Interviewer: The target is a chemotaxis protein from Rothia: MSNPVDSRQTVYGIPENIAYVHSEEFAKYSPTATYLANLANGELSVLQDSASIIWSIFEDPMSLQDAIDVLCEMYEQPIETMGPQIEGFIPELLSKGLLEAR

The starting binder is a nanobody: EVQLVESGGGVVQPGGSLRLSCAASGFTIRNFFLYWYRQAAGIERELIASILLADSINYVDSVKGRFTISRDNSENTMYLQMNSLRAEDTGLYYCAAADMLKFSIDGIELYWGQGTLVTVSS

A model of the two together, with the target as the first chain:
């Protein structure tokens, strides 16, 4: 049971059943796409640009707060600007089974 | 109201140079990923250069050392300097942009220019 309302301390990681490949033109900071397959249900997804970068941060599981701190540094954006956007993206990833609470 | 407009295309001899411009309106390019694509006849549009996070710049191998992507945030304009042009560089060149701060699983809209034609012929 997760507490999605308030917990930036929740650690997220990528579920074992997600297979993925980054596009061959991926740069370290901004891959153009990540192609994902949920091996449990066969659903395919494509994450582009910032969606790919943000999802990829969780390849090394970390708390949402840590992810926000790293991403805001990478993007050179204030936490008050980008933090809520990242936080709002997490439920989308969870609903698609592309991310899981640890 | 969001618009990208390319200019600077034309006819040039092999070994020549052109500078393409991409003027943006309706948004501020500072917060966008910026791209140049080209499309030769009979080939899919290909990404050739990009400006990503922290001004990380990438090129496809075929243009490395010859093309330079840049931007001027004060003029809200992106550029592609093309040197040592070759016949295979002939094509329609598009600028494109993606908002760094919009992200969802449903994808994000790339904003596209209309394209500017570059012809390299001897």
């Amino acid at each position: 049971m997760s507490n999605p309302v308030d917990s930036r301390q929740t650690v997220y990681g990528i579920p074992e059943n997600i297979a993925y490949v980054h596009s061959e033109e991926f740069a370290k900071y901004s891959p153009t796409a990540t192609y994902l397959a949920n091996l449990a249900n066969g659903e395919l997804s494509v994450l582009q640009d910032s969606a790919s970068i943000i999802w990829s941060i969780f390849e090394d599981p970390m708390s949402l707060q840590d992810a926000i701190d790293v991403l805001c540094e990478m993007y050179e954006q204030p936490i008050e600007t980008m933090g809520p956007q990242i936080e709002g993206f997490i439920p989308e990833l969870l609903s698609k089974g592309l991310l899981e609470a640890r | 109201e969001v618009q990208l407009v390319e200019s600077g295309g034309g006819v040039v001899q092999p070994g020549g140079s052109l500078r393409l411009s991409c003027a943006a309106s309706g948004f501020t390019i500072r917060n966008f990923f910026l791209y140049w694509y080209r499309q030769a006849a009979g080939i899919e549009r290909e990404l050739i250069a990009s400006i990503l996070l922290a001004d990380s710049i990438n090129y496809v191998d075929s243009v490395k050392g010859r093309f330079t992507i840049s931007r001027d945030n004060s003029e809200n304009t992106m550029y592609l300097q093309m040197n040592s042009l070759r016949a295979e560089d002939t094509g329609l060149y598009y600028c494109a942009a993606a908002d760094m701060l919009k992200f969802s699983i449903d994808g994000i809209e790339l904003y596209w220019g209309q394209g500017t034609l570059v012809t390299v012929s001897s």

How does it sit?

Designer: Every structure and outcome here is computed rather than measured. Numbering runs sequentially along each chain, with no antibody scheme.

The binder's CDR3 loop rests Phe103 and Ile105 against largely hydrophobic parts of the target's helices. Binder Phe33, Leu53 and Met100 gather around target Tyr75, while binder Tyr35 hydrogen-bonds to target Asp49.

Interviewer: Binder Ile105 touches target Phe89, Glu92, Leu93 and Lys96. Is Ile105 to Met tighter, looser or the same?

Designer: About the same, as predicted binding goes, so Ile stays. Met keeps the backbone hydrogen bond to target Glu92 and trades Leu93 and Lys96 for Leu47 and Leu98, apparently an even exchange.

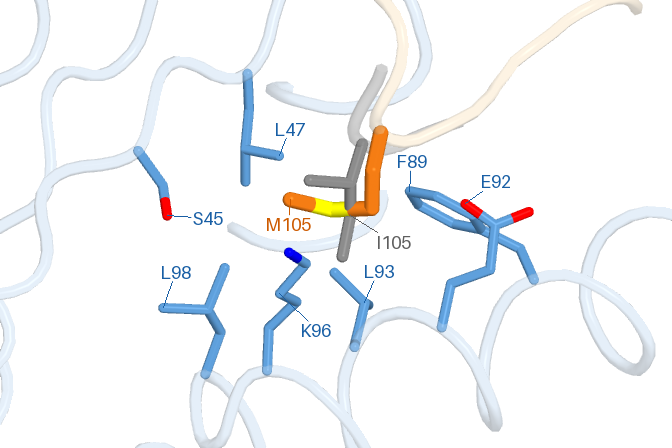
Ile105 to Met, old side chain gray and new orange, with target residues including Leu47, Phe89 and Glu92 in blue. Each close-up shows one of several predicted models, with close polar atoms joined by dashes; the description keeps to bonds found in a majority of the models.

Interviewer: Binder Met100 lies against target Tyr75, and its backbone bonds to target Ser50. What happens with Met100 to Arg?

Designer: Predicted binding improves, making this the running best. Arg keeps both contacts and adds a hydrogen bond to Tyr75's backbone, which may help, although binder Asn31 loses target Gln77 and binder Phe33 loses Tyr75.

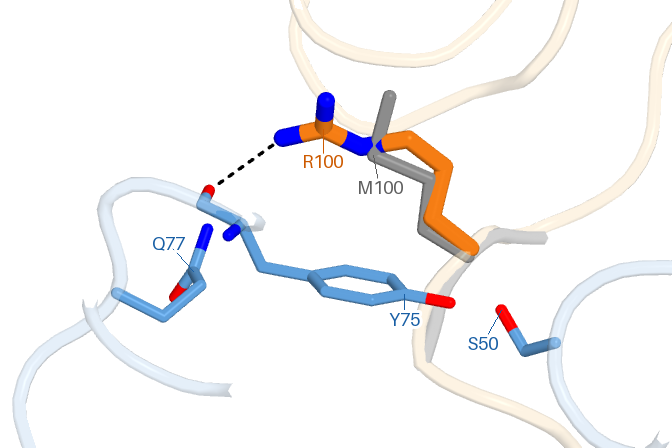
Met100 to Arg, with target Ser50, Tyr75 and Gln77.

Interviewer: Binder Ser104 only grazes target Ala51, Phe89 and Glu92. How does Ser104 to Tyr alter the interaction?

Designer: Its modelled strength is roughly unaltered, so Ser stays. The ring also just skims the target. Nearby, a backbone bond to target Val46 appears, while bonds to Gln85 and Glu92 go.

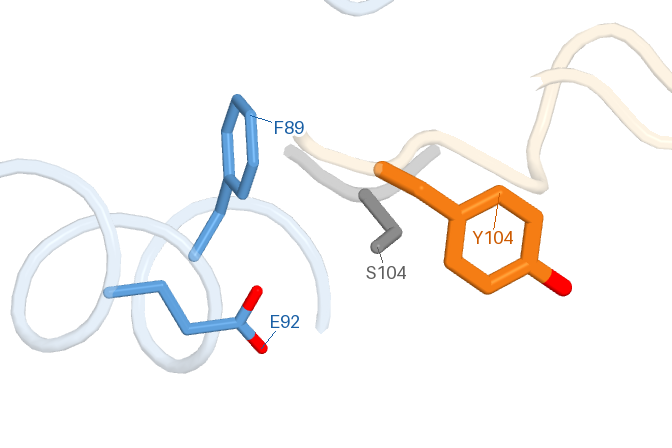
Ser104 to Tyr, with target Phe89 and Glu92.

Interviewer: Binder Tyr35 touches target Pro31 besides bonding to Asp49. Should I expect Tyr35 to Leu to leave binding intact?

Designer: Expect a large change for the worse, so Tyr stays. No reliable pose emerges. Leucine is shorter and has no hydroxyl, so losing the Asp49 bond is a plausible cause.

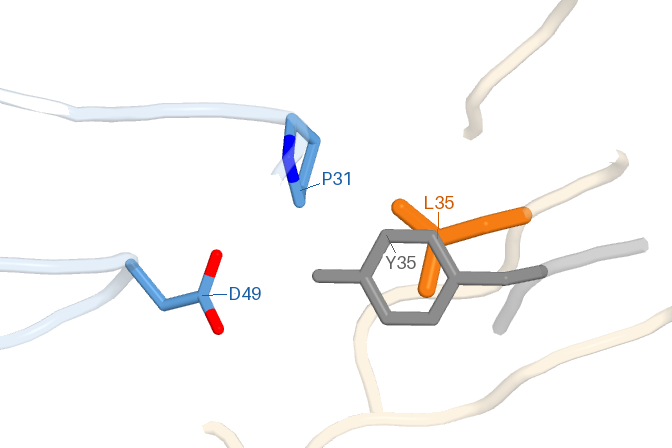
Tyr35 to Leu, with target Pro31 and Asp49.

Interviewer: Binder Phe103 nestles among target Ser50, Ala51, Ile54, Gln85, Ile86 and Phe89. Your verdict on Phe103 to Leu?

Designer: Far looser in the prediction, with no dependable placement, so Phe remains. Leucine is hydrophobic too, but this pocket probably needs the size and flat shape of the ring.

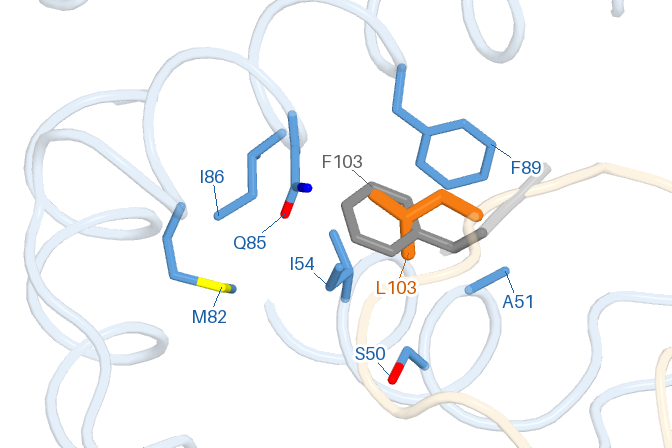
Phe103 to Leu, with target residues including Ile54, Ile86 and Phe89.

Interviewer: Back at binder Ser104, with its glancing contacts, what happens with Ser104 to Phe?

Designer: Computed binding is roughly unchanged, and Ser stays. Phe only brushes the surface, while contacts come and go elsewhere. Neither aromatic seems to find a pocket here.

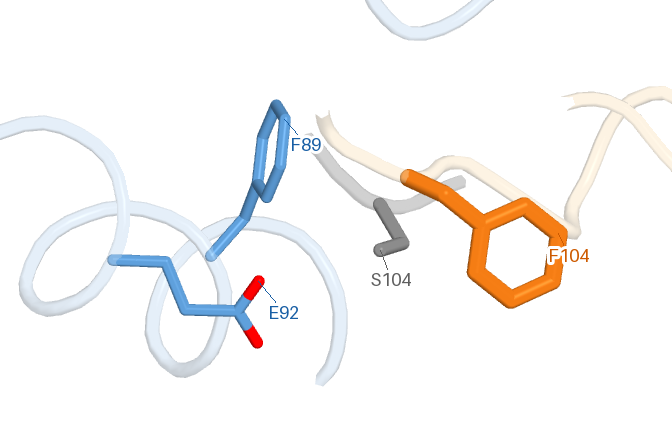
Ser104 to Phe, with target Phe89 and Glu92.

Interviewer: Binder Leu52 just reaches target Thr32. How does Leu52 to Met affect the interaction?

Designer: It is predicted to strengthen, and Met52 joins the running best. Met settles against target Pro31 and Asp49, and the binder's own Ser50 now meets Pro31 too. The flexible, unbranched chain probably reaches a surface that leucine cannot.

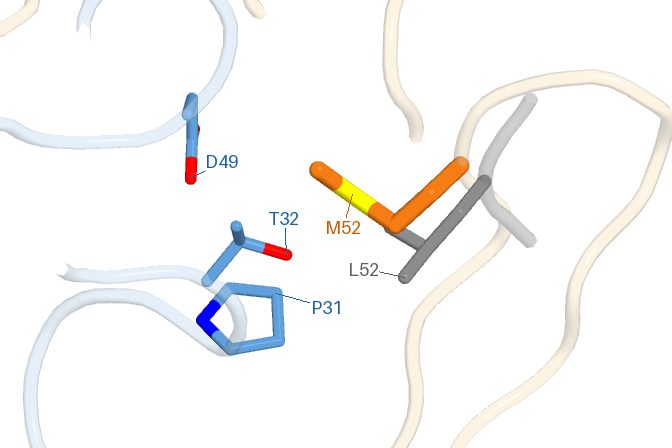
Leu52 to Met, with target Pro31, Thr32 and Asp49.

Interviewer: In this design, binder Arg100 touches target Tyr75 and keeps its backbone bond to target Ser50. Should Arg100 to Leu change binding?

Designer: Yes, for the worse in the prediction, so Arg stays. Leu preserves both contacts, so they don't explain the drop. Binder Ile108 loses target Asp49, but other contacts are gained.

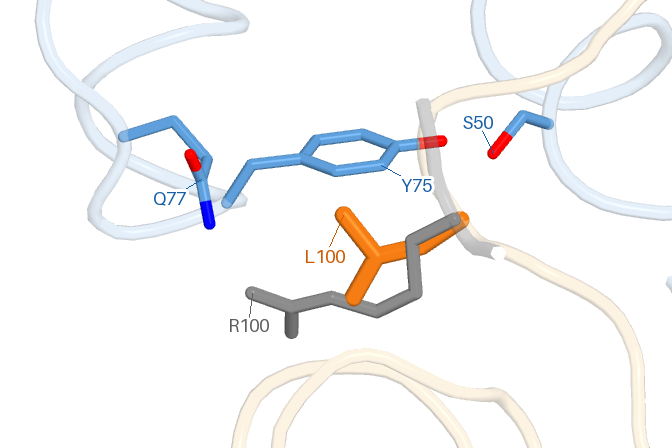
Arg100 to Leu, with target Ser50, Tyr75 and Gln77.

Interviewer: Binder Ser50 touches target Pro31, and binder Arg100 still meets target Ser50 and Tyr75. Are Ser50 to Leu and Arg100 to Thr together tighter, looser or the same?

Designer: Predicted binding is far looser, so neither is kept. The variant has no trustworthy pose. Crowding at Pro31 or lost reach toward Tyr75 could be responsible, but the two can't be separated.

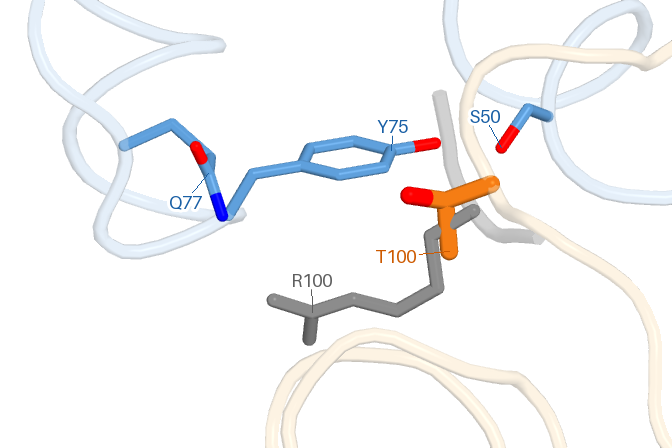
Arg100 to Thr, laid onto the earlier design's pose, with target Ser50, Tyr75 and Gln77.

Interviewer: Binder Gly107 lightly brushes target Gln48. What happens if we go with Gly107 to Pro?

Designer: Nothing much to computed binding, so Gly stays. Pro makes the same faint contact, and the loop seems to tolerate its rigidity. Elsewhere, gains at target Ile53, Tyr75 and Glu92 may offset losses at Pro31.

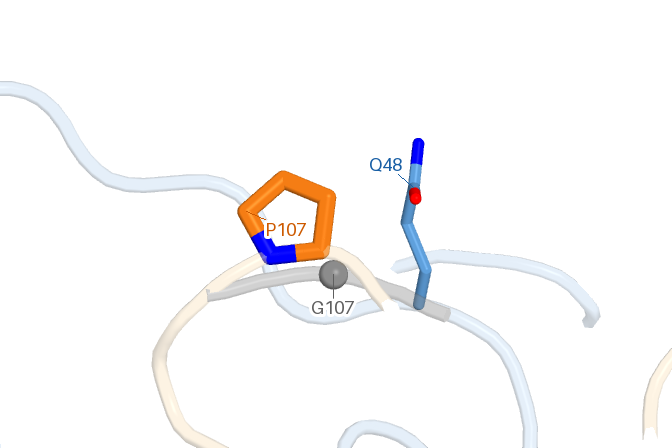
Gly107 to Pro, with target Gln48.

Interviewer: Binder Ile108 rests on target Gln48 and Asp49, and binder Arg100 on target Tyr75. How does Arg100 to Gly with Ile108 to Thr alter the interaction?

Designer: It is greatly diminished in the prediction, and both are dropped. No convincing complex forms. Both mutations remove packing surface, and glycine may loosen the loop, but neither can be blamed alone.

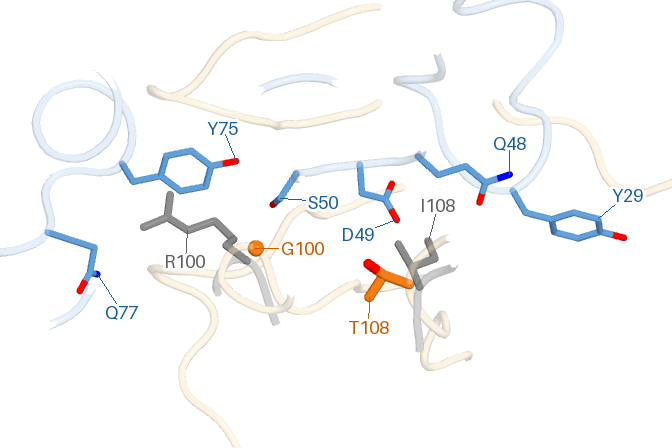
Arg100 to Gly and Ile108 to Thr, with target residues including Gln48, Asp49 and Tyr75.

Interviewer: Binder Leu53 sits against target Ile53 and Tyr75. Should I expect Leu53 to Phe to preserve binding or change it?

Designer: Expect it to get far worse, so Leu stays. Phe touches the same residues, while binder Ser50 loses target Pro31. That hardly explains so large a drop, though the ring may fit awkwardly.

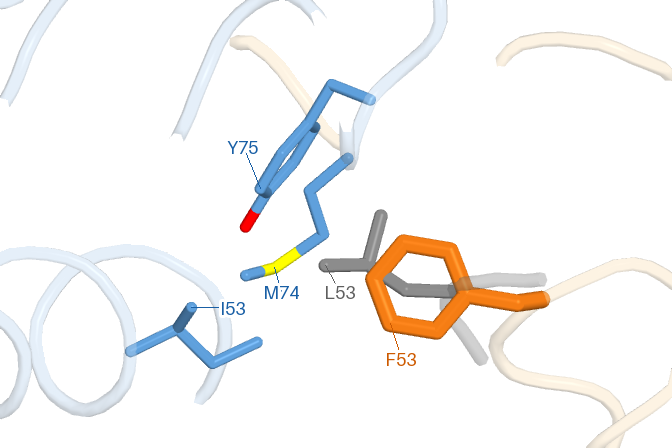
Leu53 to Phe, with target Ile53, Met74 and Tyr75.

Interviewer: Binder Ile105 now touches target Leu47, Phe89 and Lys96, with its backbone bonded to Glu92. Your verdict on Ile105 to Trp?

Designer: Looser, as modelled, so Trp is dropped. It keeps the bond and lies against target Glu92 and Lys96, but loses Leu47 and Phe89. Binder Phe103 also loses target Ala51. Trp is probably too bulky to settle in.

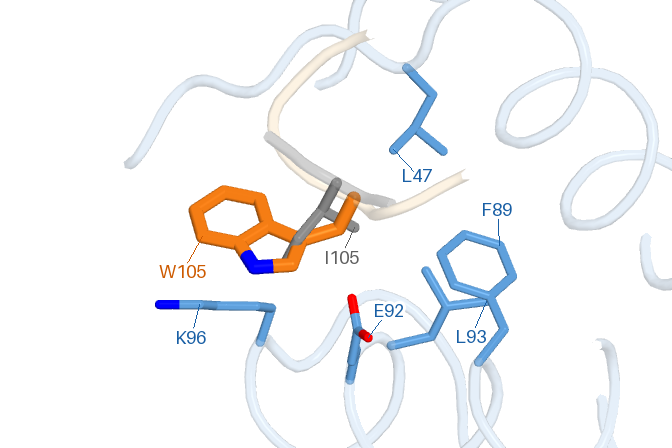
Ile105 to Trp, with target residues including Leu47, Phe89, Glu92 and Lys96.

Interviewer: Binder Leu53 contacts target Ile53 and Tyr75, and binder Phe103 occupies its helical pocket. What happens with Leu53 to Ile plus Phe103 to His?

Designer: Predicted binding gets much weaker, and neither carries forward. Ile keeps its neighbours and adds target Met74. His bonds to target Ser50 but loses Ala51 and Ile86. I suspect the polar ring, though this variant doesn't isolate it.

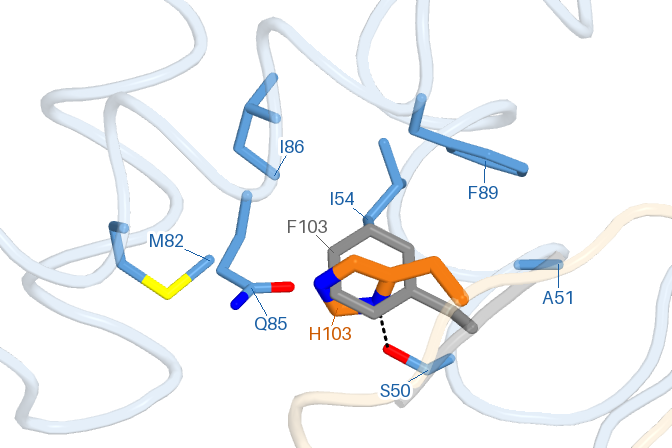
Phe103 to His, with target residues including Ser50, Ala51 and Ile86.

Interviewer: Binder Ile57 has no lasting target contact, while binder Ile105 touches target Leu47, Phe89 and Lys96. How do Ile57 to Thr and Ile105 to Thr alter the interaction?

Designer: The modelled interaction is enhanced, and this becomes the running best. Thr105 retains those contacts and the backbone bond, adding hydrogen bonds to target Glu92 and Lys96. Binder Asp106 gains a salt bridge to Lys96 but sits near the like-charged Glu92, and binder Arg30 loses its bridge to target Glu76.

Threonine's methyl and hydroxyl plausibly suit this boundary between hydrophobic and charged surface. Thr57 still makes no stable contact, but its contribution can't be excluded.

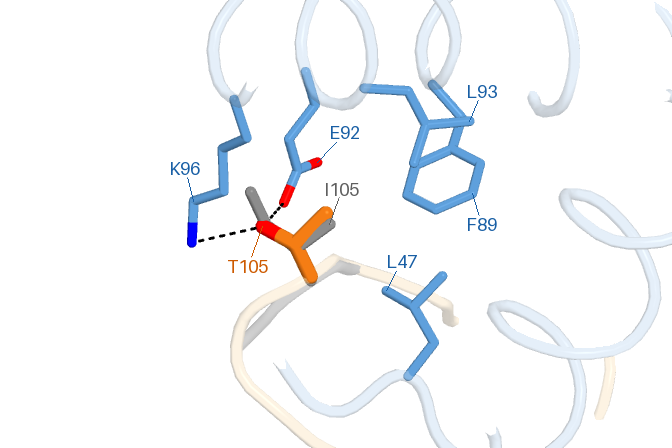
Ile105 to Thr, with target residues including Phe89, Glu92 and Lys96.

Interviewer: Binder Phe103 still sits among target Ile54, Ile86, Phe89 and their neighbours. Would Phe103 to Gln leave binding intact or change it?

Designer: The prediction is far worse, so Phe stays. Gln bonds to the backbone of target Gln85 but loses Ile86. A hydrogen bond apparently can't replace a buried nonpolar ring.

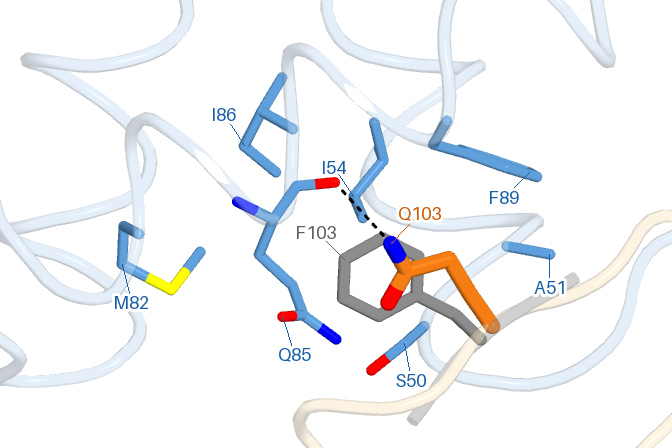
Phe103 to Gln, with target residues including Gln85, Ile86 and Phe89.

Interviewer: Which design comes out best overall?

Designer: The one carrying Leu52 to Met, Ile57 to Thr, Met100 to Arg and Ile105 to Thr. It has a confidently modelled interface and is predicted to bind far better than the start: EVQLVESGGGVVQPGGSLRLSCAASGFTIRNFFLYWYRQAAGIERELIASIMLADSTNYVDSVKGRFTISRDNSENTMYLQMNSLRAEDTGLYYCAAADRLKFSTDGIELYWGQGTLVTVSS

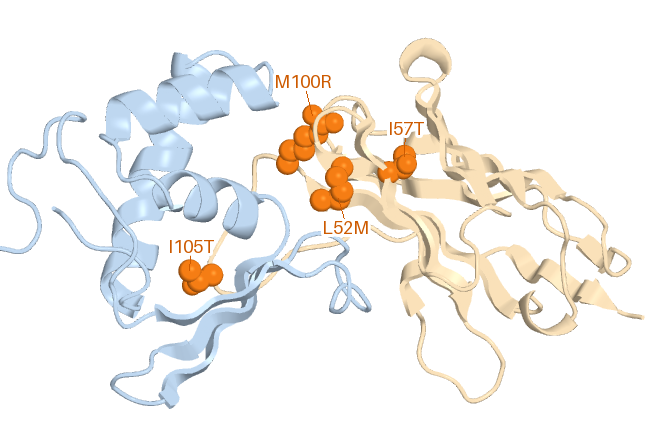
The final complex, target pale blue and binder pale orange, with side chains that differ from the start as orange spheres.

Interviewer: What does this target want from a binder?

Designer: The predictions favor Phe at binder position 103, in the pocket lined by target Ile54, Ile86 and Phe89, and Tyr at 35, bonding to target Asp49. Around those anchors they favor flexible Met52 against target Pro31, long Arg100 and aliphatic Leu53 beside target Tyr75, and small, polar Thr105, seen only together with Thr57, next to target Glu92 and Lys96.

Aromatics at binder position 104 and proline at 107 bring no predicted benefit. The changes to avoid are smaller or polar residues at 103, leucine at 35, bulky rings at 53 or 105, and shorter side chains at 100.